# A nanobody against a mixed helical surface of a DUF2200 protein

How does a small binding domain hold a surface that is greasy in one place and charged in the next? The target here, a DUF2200 domain-containing protein from Lactobacillaceae, poses that problem. The site studied is mostly helical, with nonpolar side chains set among lysines, arginines and acids. A binder must cover the first without stranding the second. The binder is a nanobody, a single antibody domain that makes contact mainly through three loops, CDR1 to CDR3. All structures and outcomes below come from computation; none was measured at the bench.

Target sequence: MPKKDITQMYFNDIYPLYVKKVERKGHTQAEVDQIITWLTGYNQDSLRAILQNEITFEDFFNQAPKFNDQAKLITGTICGVKVENITDPLVQKIRYLDKLIDELAHNKQMAKILRH

Starting nanobody sequence: QVQLVESGGGLVQAGGSLRLSCAASGFTYPVWRMEWYRQAPGKEREGVASILVDGHGTRYADSVKGRFTISRDNAKNTVYLQMNSLKPEDTAVYYCNVVAVPDVGDLDDYWGQGTQVTVSA

Structure prediction before any mutation:
Amino acid sequence: MPKKDITQMYFNDIYPLYVKKVERKGHTQAEVDQIITWLTGYNQDSLRAILQNEITFEDFFNQAPKFNDQAKLITGTICGVKVENITDPLVQKIRYLDKLIDELAHNKQMAKILRH
Amino acid sequence: QVQLVESGGGLVQAGGSLRLSCAASGFTYPVWRMEWYRQAPGKEREGVASILVDGHGTRYADSVKGRFTISRDNAKNTVYLQMNSLKPEDTAVYYCNVVAVPDVGDLDDYWGQGTQVTVSA
């Protein structure tokens, strides 16, 4: 049974799911955007423009202005795998984002989510 | 438990029409996306059409635009593929794919067994 390639899934389709996930736990779209802009170097204006278009996760991360070097400090399990053990760099970046959003949904403080 | 029941395949002459159905049941998580894929002999499986649960975001492969229409019936949790103006090149096994979201970042996809579509010249 073939698995879908997450790198070819559309970021603009998944983003609303990130927002709904954190909102169910009392958090905000602005906090989701704060995580994304910290991780990728997009700003609010460029993120809004991207969300009006179809863009794959591959293109989203490959076009990121400045992927955050502190992302290497992100550890832990998401979707059954430890993010630090992922060898495909693009898959790892996607799972970094998934992990940070999950931490927000579990009420981790933003100051701890945004690694330094 | 999770079941995808595909139907509507068959043999049809070029220029004809078929309507595929895929009824999804047994999900304990929200169904987010329903899609059709196809695989011709000796070729890789390719996406044909997709639709999000809210009815937005329909997408089609260039080779089928204007001829195929994806739609869904939320009450029946069923996705349809209306295939018009069929060509021999459309001959393939057509697979239903359903994506459920137990948690964002953990997208579970499920595949049907496939239904054969054969388009004769």

Residues are numbered sequentially along each chain, not by an antibody scheme. In the starting model, the binder's W32 (CDR1) covers the target's M9, I14 and L17, while R33 (CDR1) and R59 (CDR2) form salt bridges with the target's D13, and R59 also pairs with E54. From CDR3, V101 and V104 meet L17, L107 meets M9, and D103 pairs with K21. The target's K4 is held by a salt bridge from the binder's E35 and hydrogen bonds from Y37 and N97. Each round makes one swap in the parent sequence, the best design so far.

1. The swap is D109Y, in CDR3. The affinity conferred by D109Y is predicted to trail that of the parent sequence, which stays. In the parent, D109 lies against the target's K4. The tyrosine has no reliably modelled position, so its contacts cannot be read. A likely reason for the loss is that tyrosine lacks the negative charge that suits a neighboring lysine.

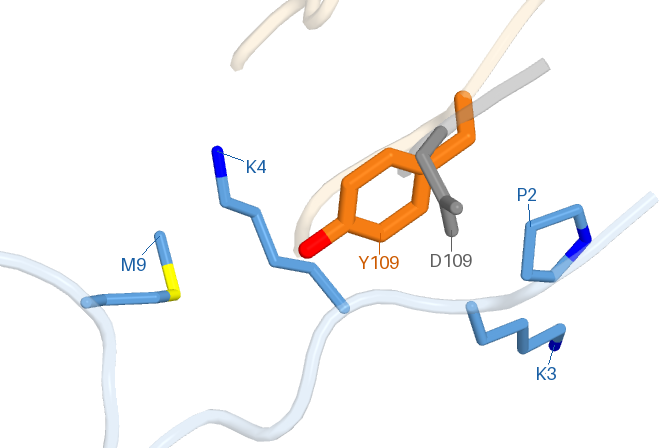
D109Y, with the old side chain in gray, the new one in orange and the target's P2, K3, K4 and M9 in blue. Here and below, any dashes link polar atoms that lie close in one sampled model; only those that persist from model to model count as bonds in the text.

2. The swap is L52F, in CDR2. L52F — predicted call: worse. The parent sequence is kept. L52 rests against the target's D13, beside the salt bridges that R33 and R59 make with the same acid. The model does not place the phenylalanine with confidence. Its ring is bulkier and stiffer than leucine's side chain, and may fit poorly here.

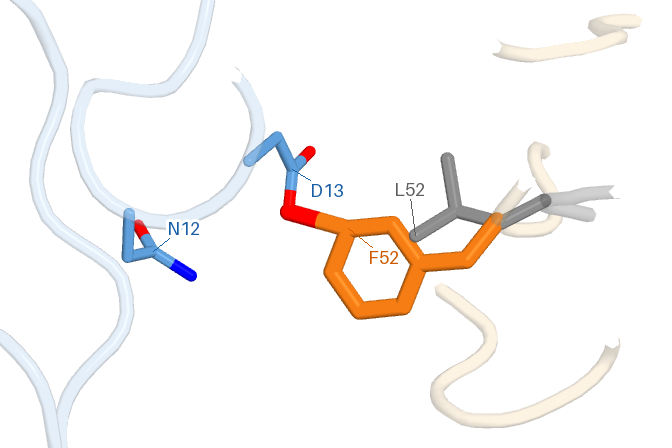
L52F beside the target's N12 and D13.

3. The swap is D109Q, a return to the CDR3 position of round 1. With D109Q in place, the binder is predicted to underperform the parent sequence, which remains unchanged. Glutamine is polar and not much larger than aspartate, but it is neutral. Its placement is uncertain, yet the result fits the idea that a negative charge is useful near the target's K4.

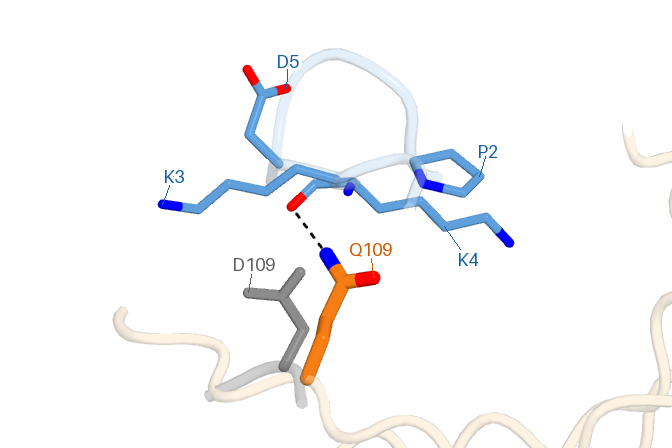
D109Q near the target's P2, K3, K4 and D5.

4. The swap is L107A, in CDR3. The affinity conferred by L107A is predicted to trail that of the parent sequence, so L107 stays. The leucine sits against the target's M9, one nonpolar side chain on another. No dependable position emerges for the alanine, but it is much smaller, and probably leaves part of that nonpolar surface uncovered.

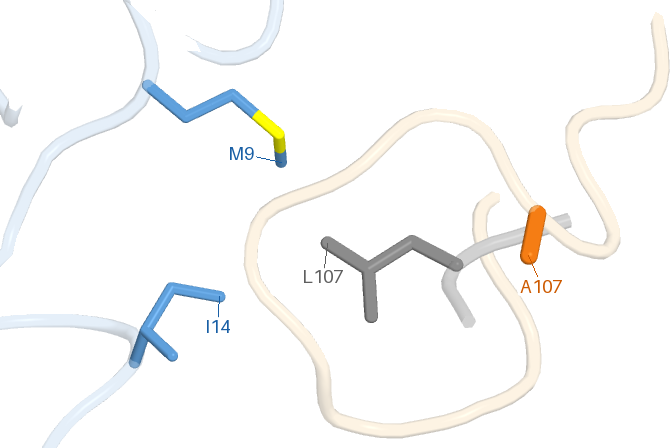
L107A, laid onto the earlier design's pose, with the target's M9 and I14.

5. The swap is D54I, in CDR2. D54I — predicted call: better, by a large margin. I54 is carried forward into a new parent sequence. D54 had no steady partner on the target; I54 lies against P16, L17 and K20. W32 also gains a hydrogen bond to the backbone of D13, while the contacts of E35, Y37 and N97 with K4 disappear. The gain probably reflects a nonpolar side chain meeting a largely nonpolar patch, which would have to outweigh those lost polar contacts.

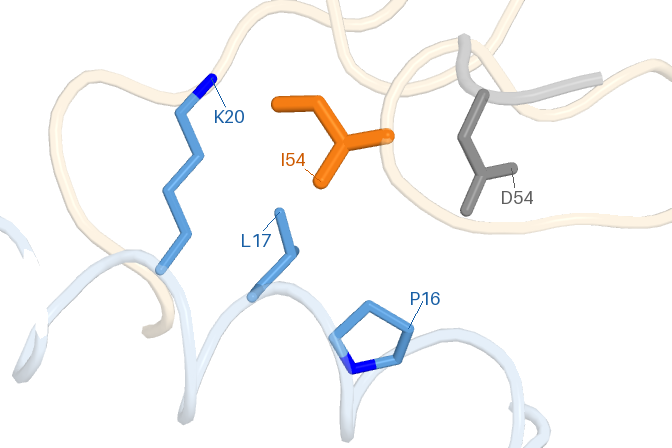
D54I, with the old binder laid onto the new pose, beside the target's P16, L17 and K20.

6. The swap is G55N, next to the new isoleucine in CDR2. With G55N in place, the binder is predicted to underperform the parent sequence by a wide margin, and G55 is retained. The glycine only grazes the target's P16. The asparagine cannot be placed reliably. Since glycine has no side chain, the simplest inference is that there is little room for one here.

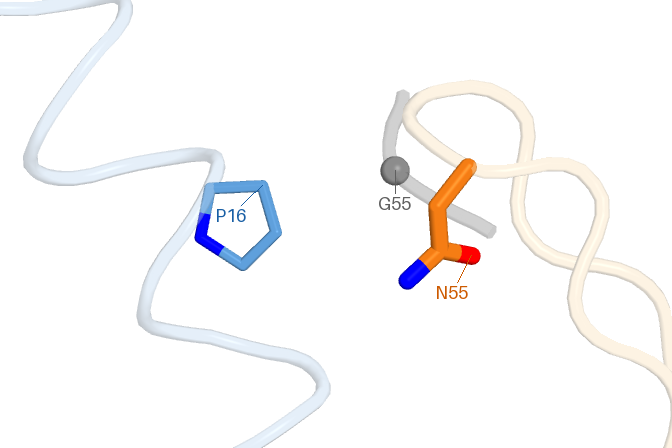
G55N, laid onto the earlier design's pose, with the target's P16.

7. The swap is V101I, in CDR3. The affinity conferred by V101I is predicted to trail that of the parent sequence by a wide margin, and V101 stays. Valine and isoleucine both lie against the target's L17, so the listed contacts do not explain the drop. One possibility is that the position tolerates little added bulk.

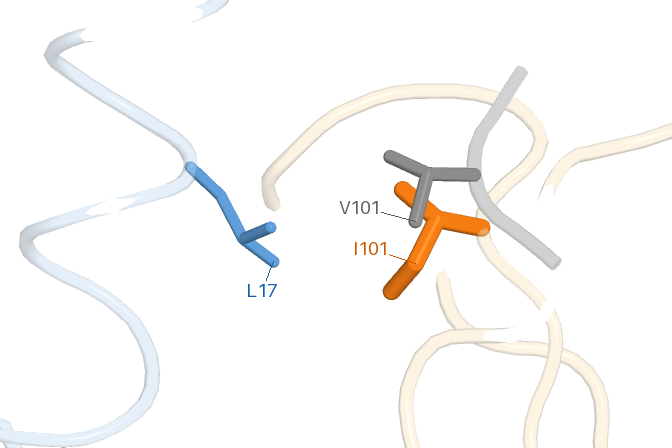
V101I against the target's L17.

8. The swap is L52M, in CDR2. L52M — predicted call: no real difference. The parent sequence keeps its leucine. Both side chains rest against the target's D13. Methionine is nonpolar, flexible and close to leucine in size, which probably explains why it can stand in for it.

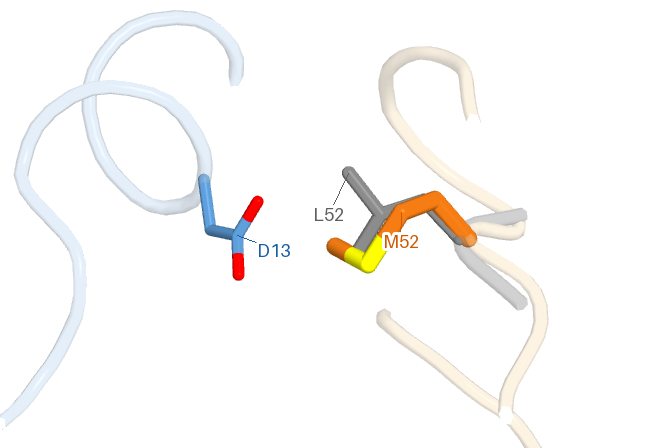
L52M beside the target's D13.

9. The swap is L52Y, at the same CDR2 position. With L52Y in place, the binder is predicted to underperform the parent sequence, so L52 remains. The tyrosine still lies against the target's D13 and adds a hydrogen bond to it. That extra bond does not rescue the design. As with phenylalanine in round 2, the bulk of a rigid ring may be the difficulty.

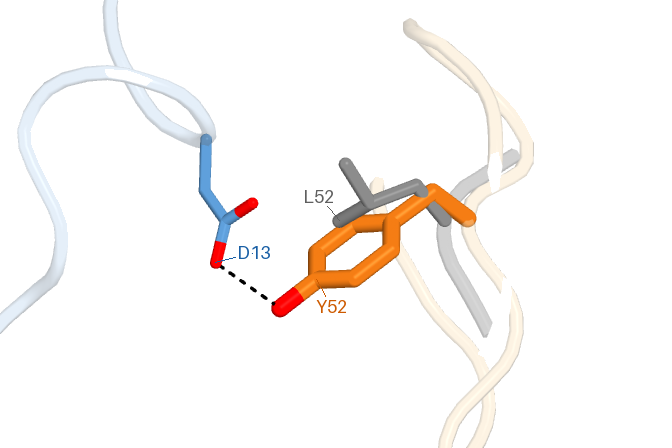
L52Y beside the target's D13.

10. The swap is G55F, in CDR2. The affinity conferred by G55F is predicted to trail that of the parent sequence by a wide margin, and the glycine is kept. G55 makes only slight contact with the target's P16, and the model gives no trustworthy position for the phenylalanine. Though the ring is nonpolar, like the proline nearby, its size probably counts against it.

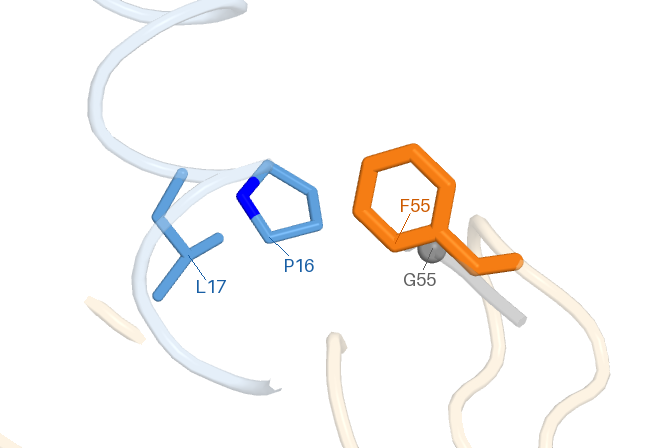
G55F, laid onto the earlier design's pose, with the target's P16 and L17.

11. The swap is V101L, in CDR3. V101L — predicted call: worse. V101 stays in the parent sequence. Leucine keeps the contact with the target's L17, and the binder's E35 regains its salt bridge with K4, yet neither brings a net benefit. The contacts alone do not account for this; as with isoleucine in round 7, extra bulk is a plausible cause.

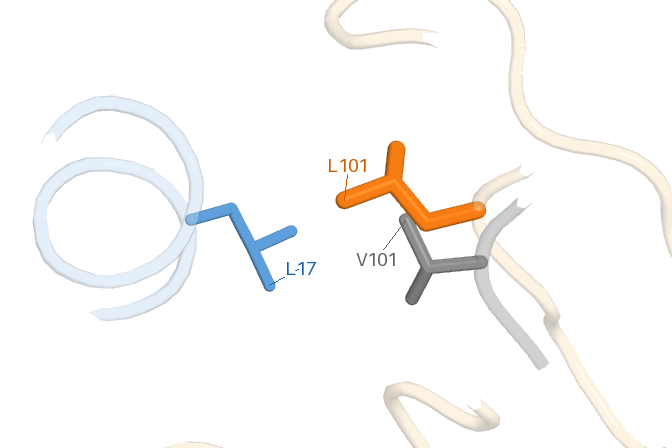
V101L against the target's L17.

12. The swap is L107E, in CDR3. With L107E in place, the binder is predicted to underperform the parent sequence by a wide margin, and L107 is retained. The leucine's partner is the target's M9. The glutamate has no well-defined modelled position, but a charged side chain is a poor match for a nonpolar neighbor, and losing water around that charge probably costs more than the site repays.

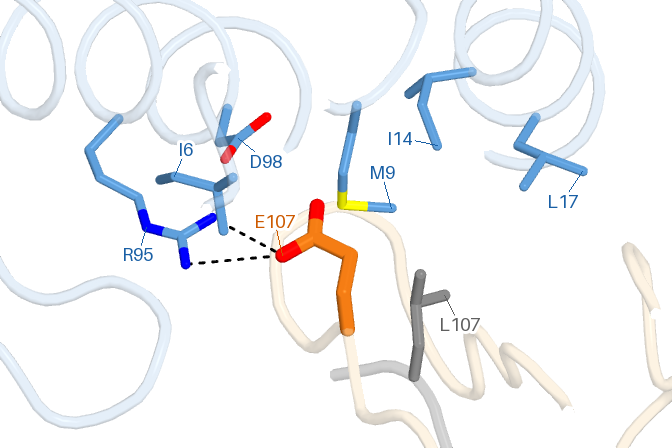
L107E near the target's I6, M9, I14, L17, R95 and D98.

13. The swap is G105Y, in CDR3. The affinity conferred by G105Y is predicted to equal that of the parent sequence, near enough, and G105 is kept. The glycine only brushes the target's C79 and R95. The tyrosine lies against I78 and C79, and the binder's P30 moves onto K20. Why these added contacts bring no gain is not clear from the model.

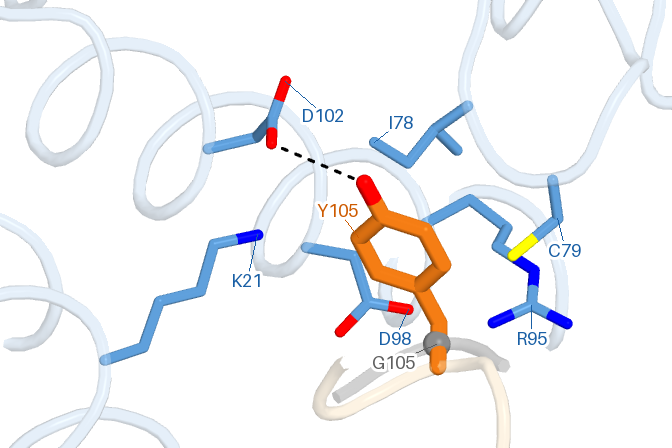
G105Y near the target's K21, I78, C79, R95, D98 and D102.

14. The swap is G105W, at the same CDR3 position. G105W — predicted call: better. W105 is carried forward alongside I54. In place of the glycine's faint touch, the tryptophan meets the target's I6, M9, I14, F57, C79, I94 and D98, and hydrogen-bonds to D98. R45 loses a contact with M1. The likely advantage is a large aromatic surface covering many nonpolar neighbors.

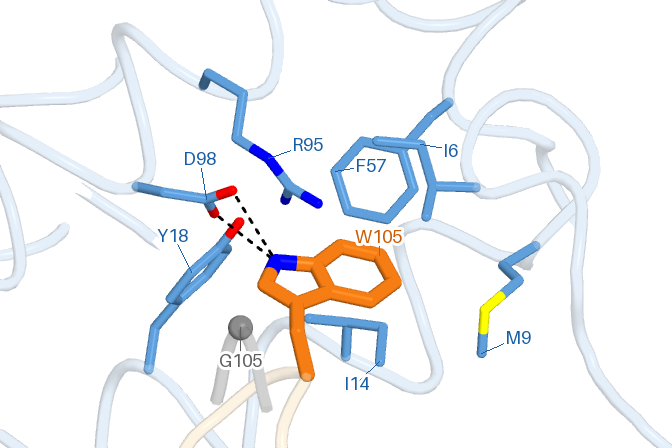
G105W among the target's I6, M9, I14, Y18, F57, R95 and D98.

15. The swap is W105V, which tests a smaller nonpolar side chain at that position. With W105V in place, the binder is predicted to underperform the parent sequence, so the tryptophan stays. Valine reaches only the target's C79 and D98, and the hydrogen bond to D98 is gone. Being nonpolar is apparently not enough; valine is probably too small to cover what tryptophan covers.

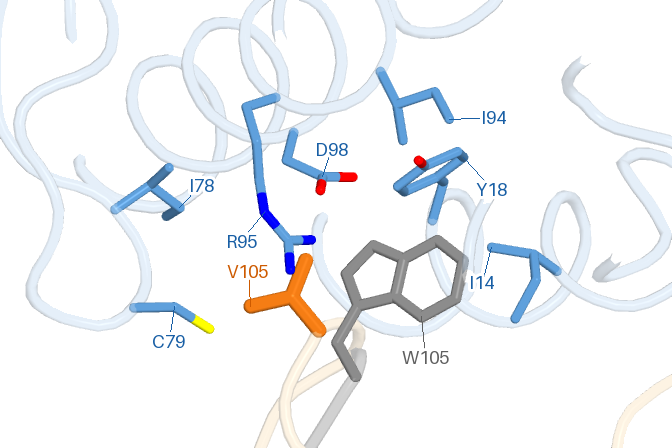
W105V near the target's I14, Y18, I78, C79, I94, R95 and D98.

16. The swap is P30I, in CDR1. The affinity conferred by P30I is predicted to trail that of the parent sequence, and P30 remains. The proline has slight contact with the target's K20 and R24; the isoleucine lies more firmly against both. Meanwhile, the binder's I54 loses its contact with K20. The new contact may simply come at the expense of an established one.

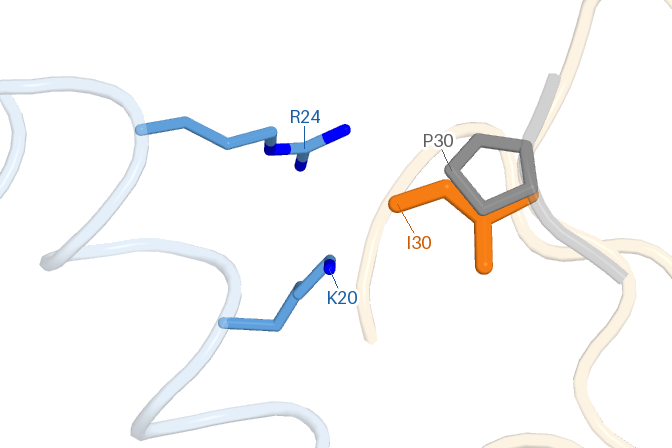
P30I beside the target's K20 and R24.

17. The swap is L107F, in CDR3. L107F — predicted call: better. F107 is carried forward, joining I54 and W105. In this parent sequence the leucine has only a light touch on the target's M9, whereas the phenylalanine lies against both M9 and I14. Its larger nonpolar surface probably covers this patch more fully.

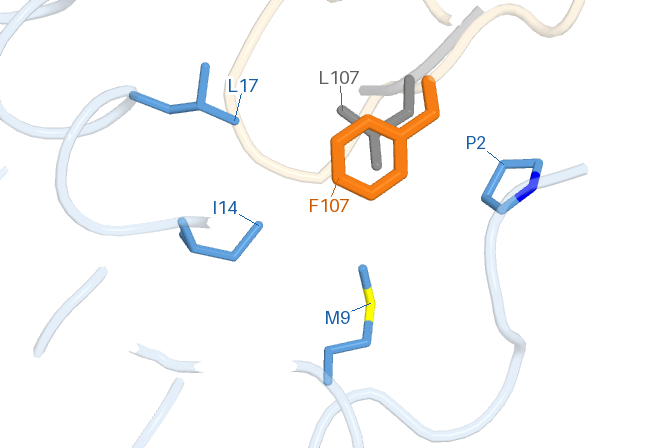
L107F near the target's P2, M9, I14 and L17.

18. The swap is G55L, in CDR2. With G55L in place, the binder is predicted to underperform the parent sequence by a wide margin, and G55 is kept. The leucine does rest against the target's P16, but the neighboring I54 loses its contact with L17. This fits the view that a side chain at 55 crowds the loop.

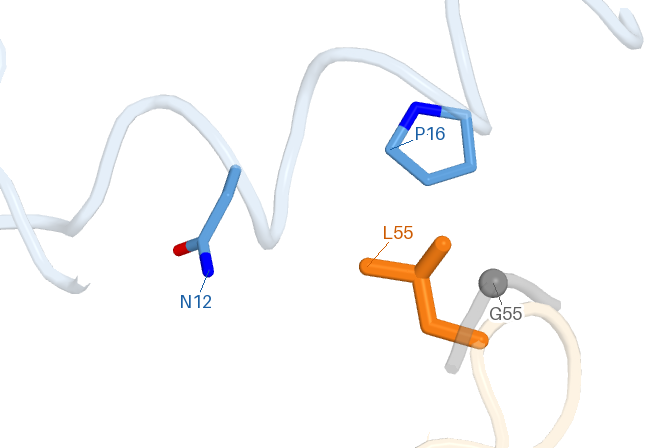
G55L beside the target's N12 and P16.

19. The swap is W105G, which restores the original glycine in CDR3. The affinity conferred by W105G is predicted to trail that of the parent sequence by a wide margin, so W105 stays. The tryptophan's broad contact and its hydrogen bond to the target's D98 vanish, leaving a faint touch on C79 and R95. V104 gains contact with K21, which is evidently too little to compensate for the lost aromatic surface.

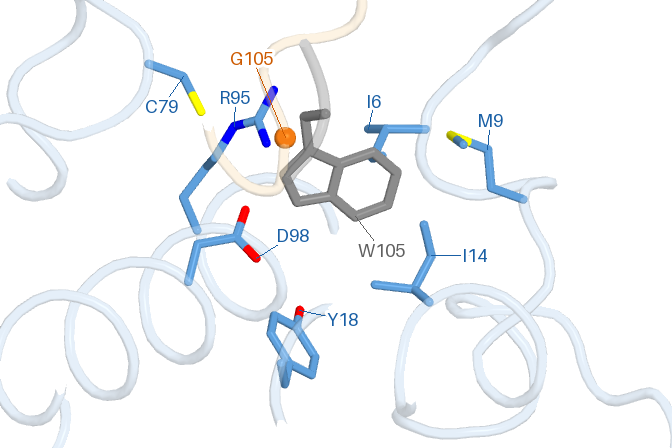
W105G near the target's I6, M9, I14, Y18, C79, R95 and D98.

The best design overall is the parent sequence left after round 19, carrying D54I, G105W and L107F. It is predicted to be far better than the starting nanobody, and its interface is modelled with confidence.

Final nanobody sequence: QVQLVESGGGLVQAGGSLRLSCAASGFTYPVWRMEWYRQAPGKEREGVASILVIGHGTRYADSVKGRFTISRDNAKNTVYLQMNSLKPEDTAVYYCNVVAVPDVWDFDDYWGQGTQVTVSA

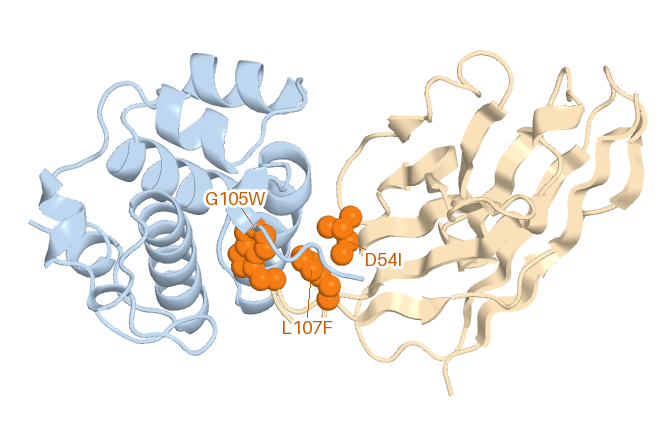
The whole final complex, target in pale blue and binder in pale orange, with the side chains that differ from the start shown as orange spheres.

What does this target want from a binder? The predictions favor nonpolar side chains over its nonpolar patches, each sized to its place. Position 105 favors a large aromatic: tryptophan is preferred to valine and, by more, to glycine, while tyrosine, tried before the last two gains, only equaled glycine. Position 107 favors phenylalanine over leucine, with alanine and glutamate both disfavored in earlier parents. At 54, isoleucine is strongly preferred to aspartate against the target's P16, L17 and K20, though no other replacement was tried.

Elsewhere, restraint is favored. Position 55 is best left as glycine, since asparagine, phenylalanine and leucine all bring large predicted losses. Position 101 favors valine over its slightly larger relatives, for reasons the contacts do not settle. Position 52 accepts leucine or methionine but not the aromatic rings tried, even when one adds a hydrogen bond. Proline is preferred to isoleucine at 30.

Charge matters where it has a partner. Aspartate is preferred at 109, near the target's positively charged K4 at the start and bonded to the backbone of M1 in the final model. R59 pairs with the target's D13 and E54, and D103 with K21, although D103 also sits close to the like-charged D102. Neither residue was varied, so their importance is inferred from the model alone. The broad caution is to avoid putting a charge against the nonpolar patch, and not to assume that an added contact is an added benefit.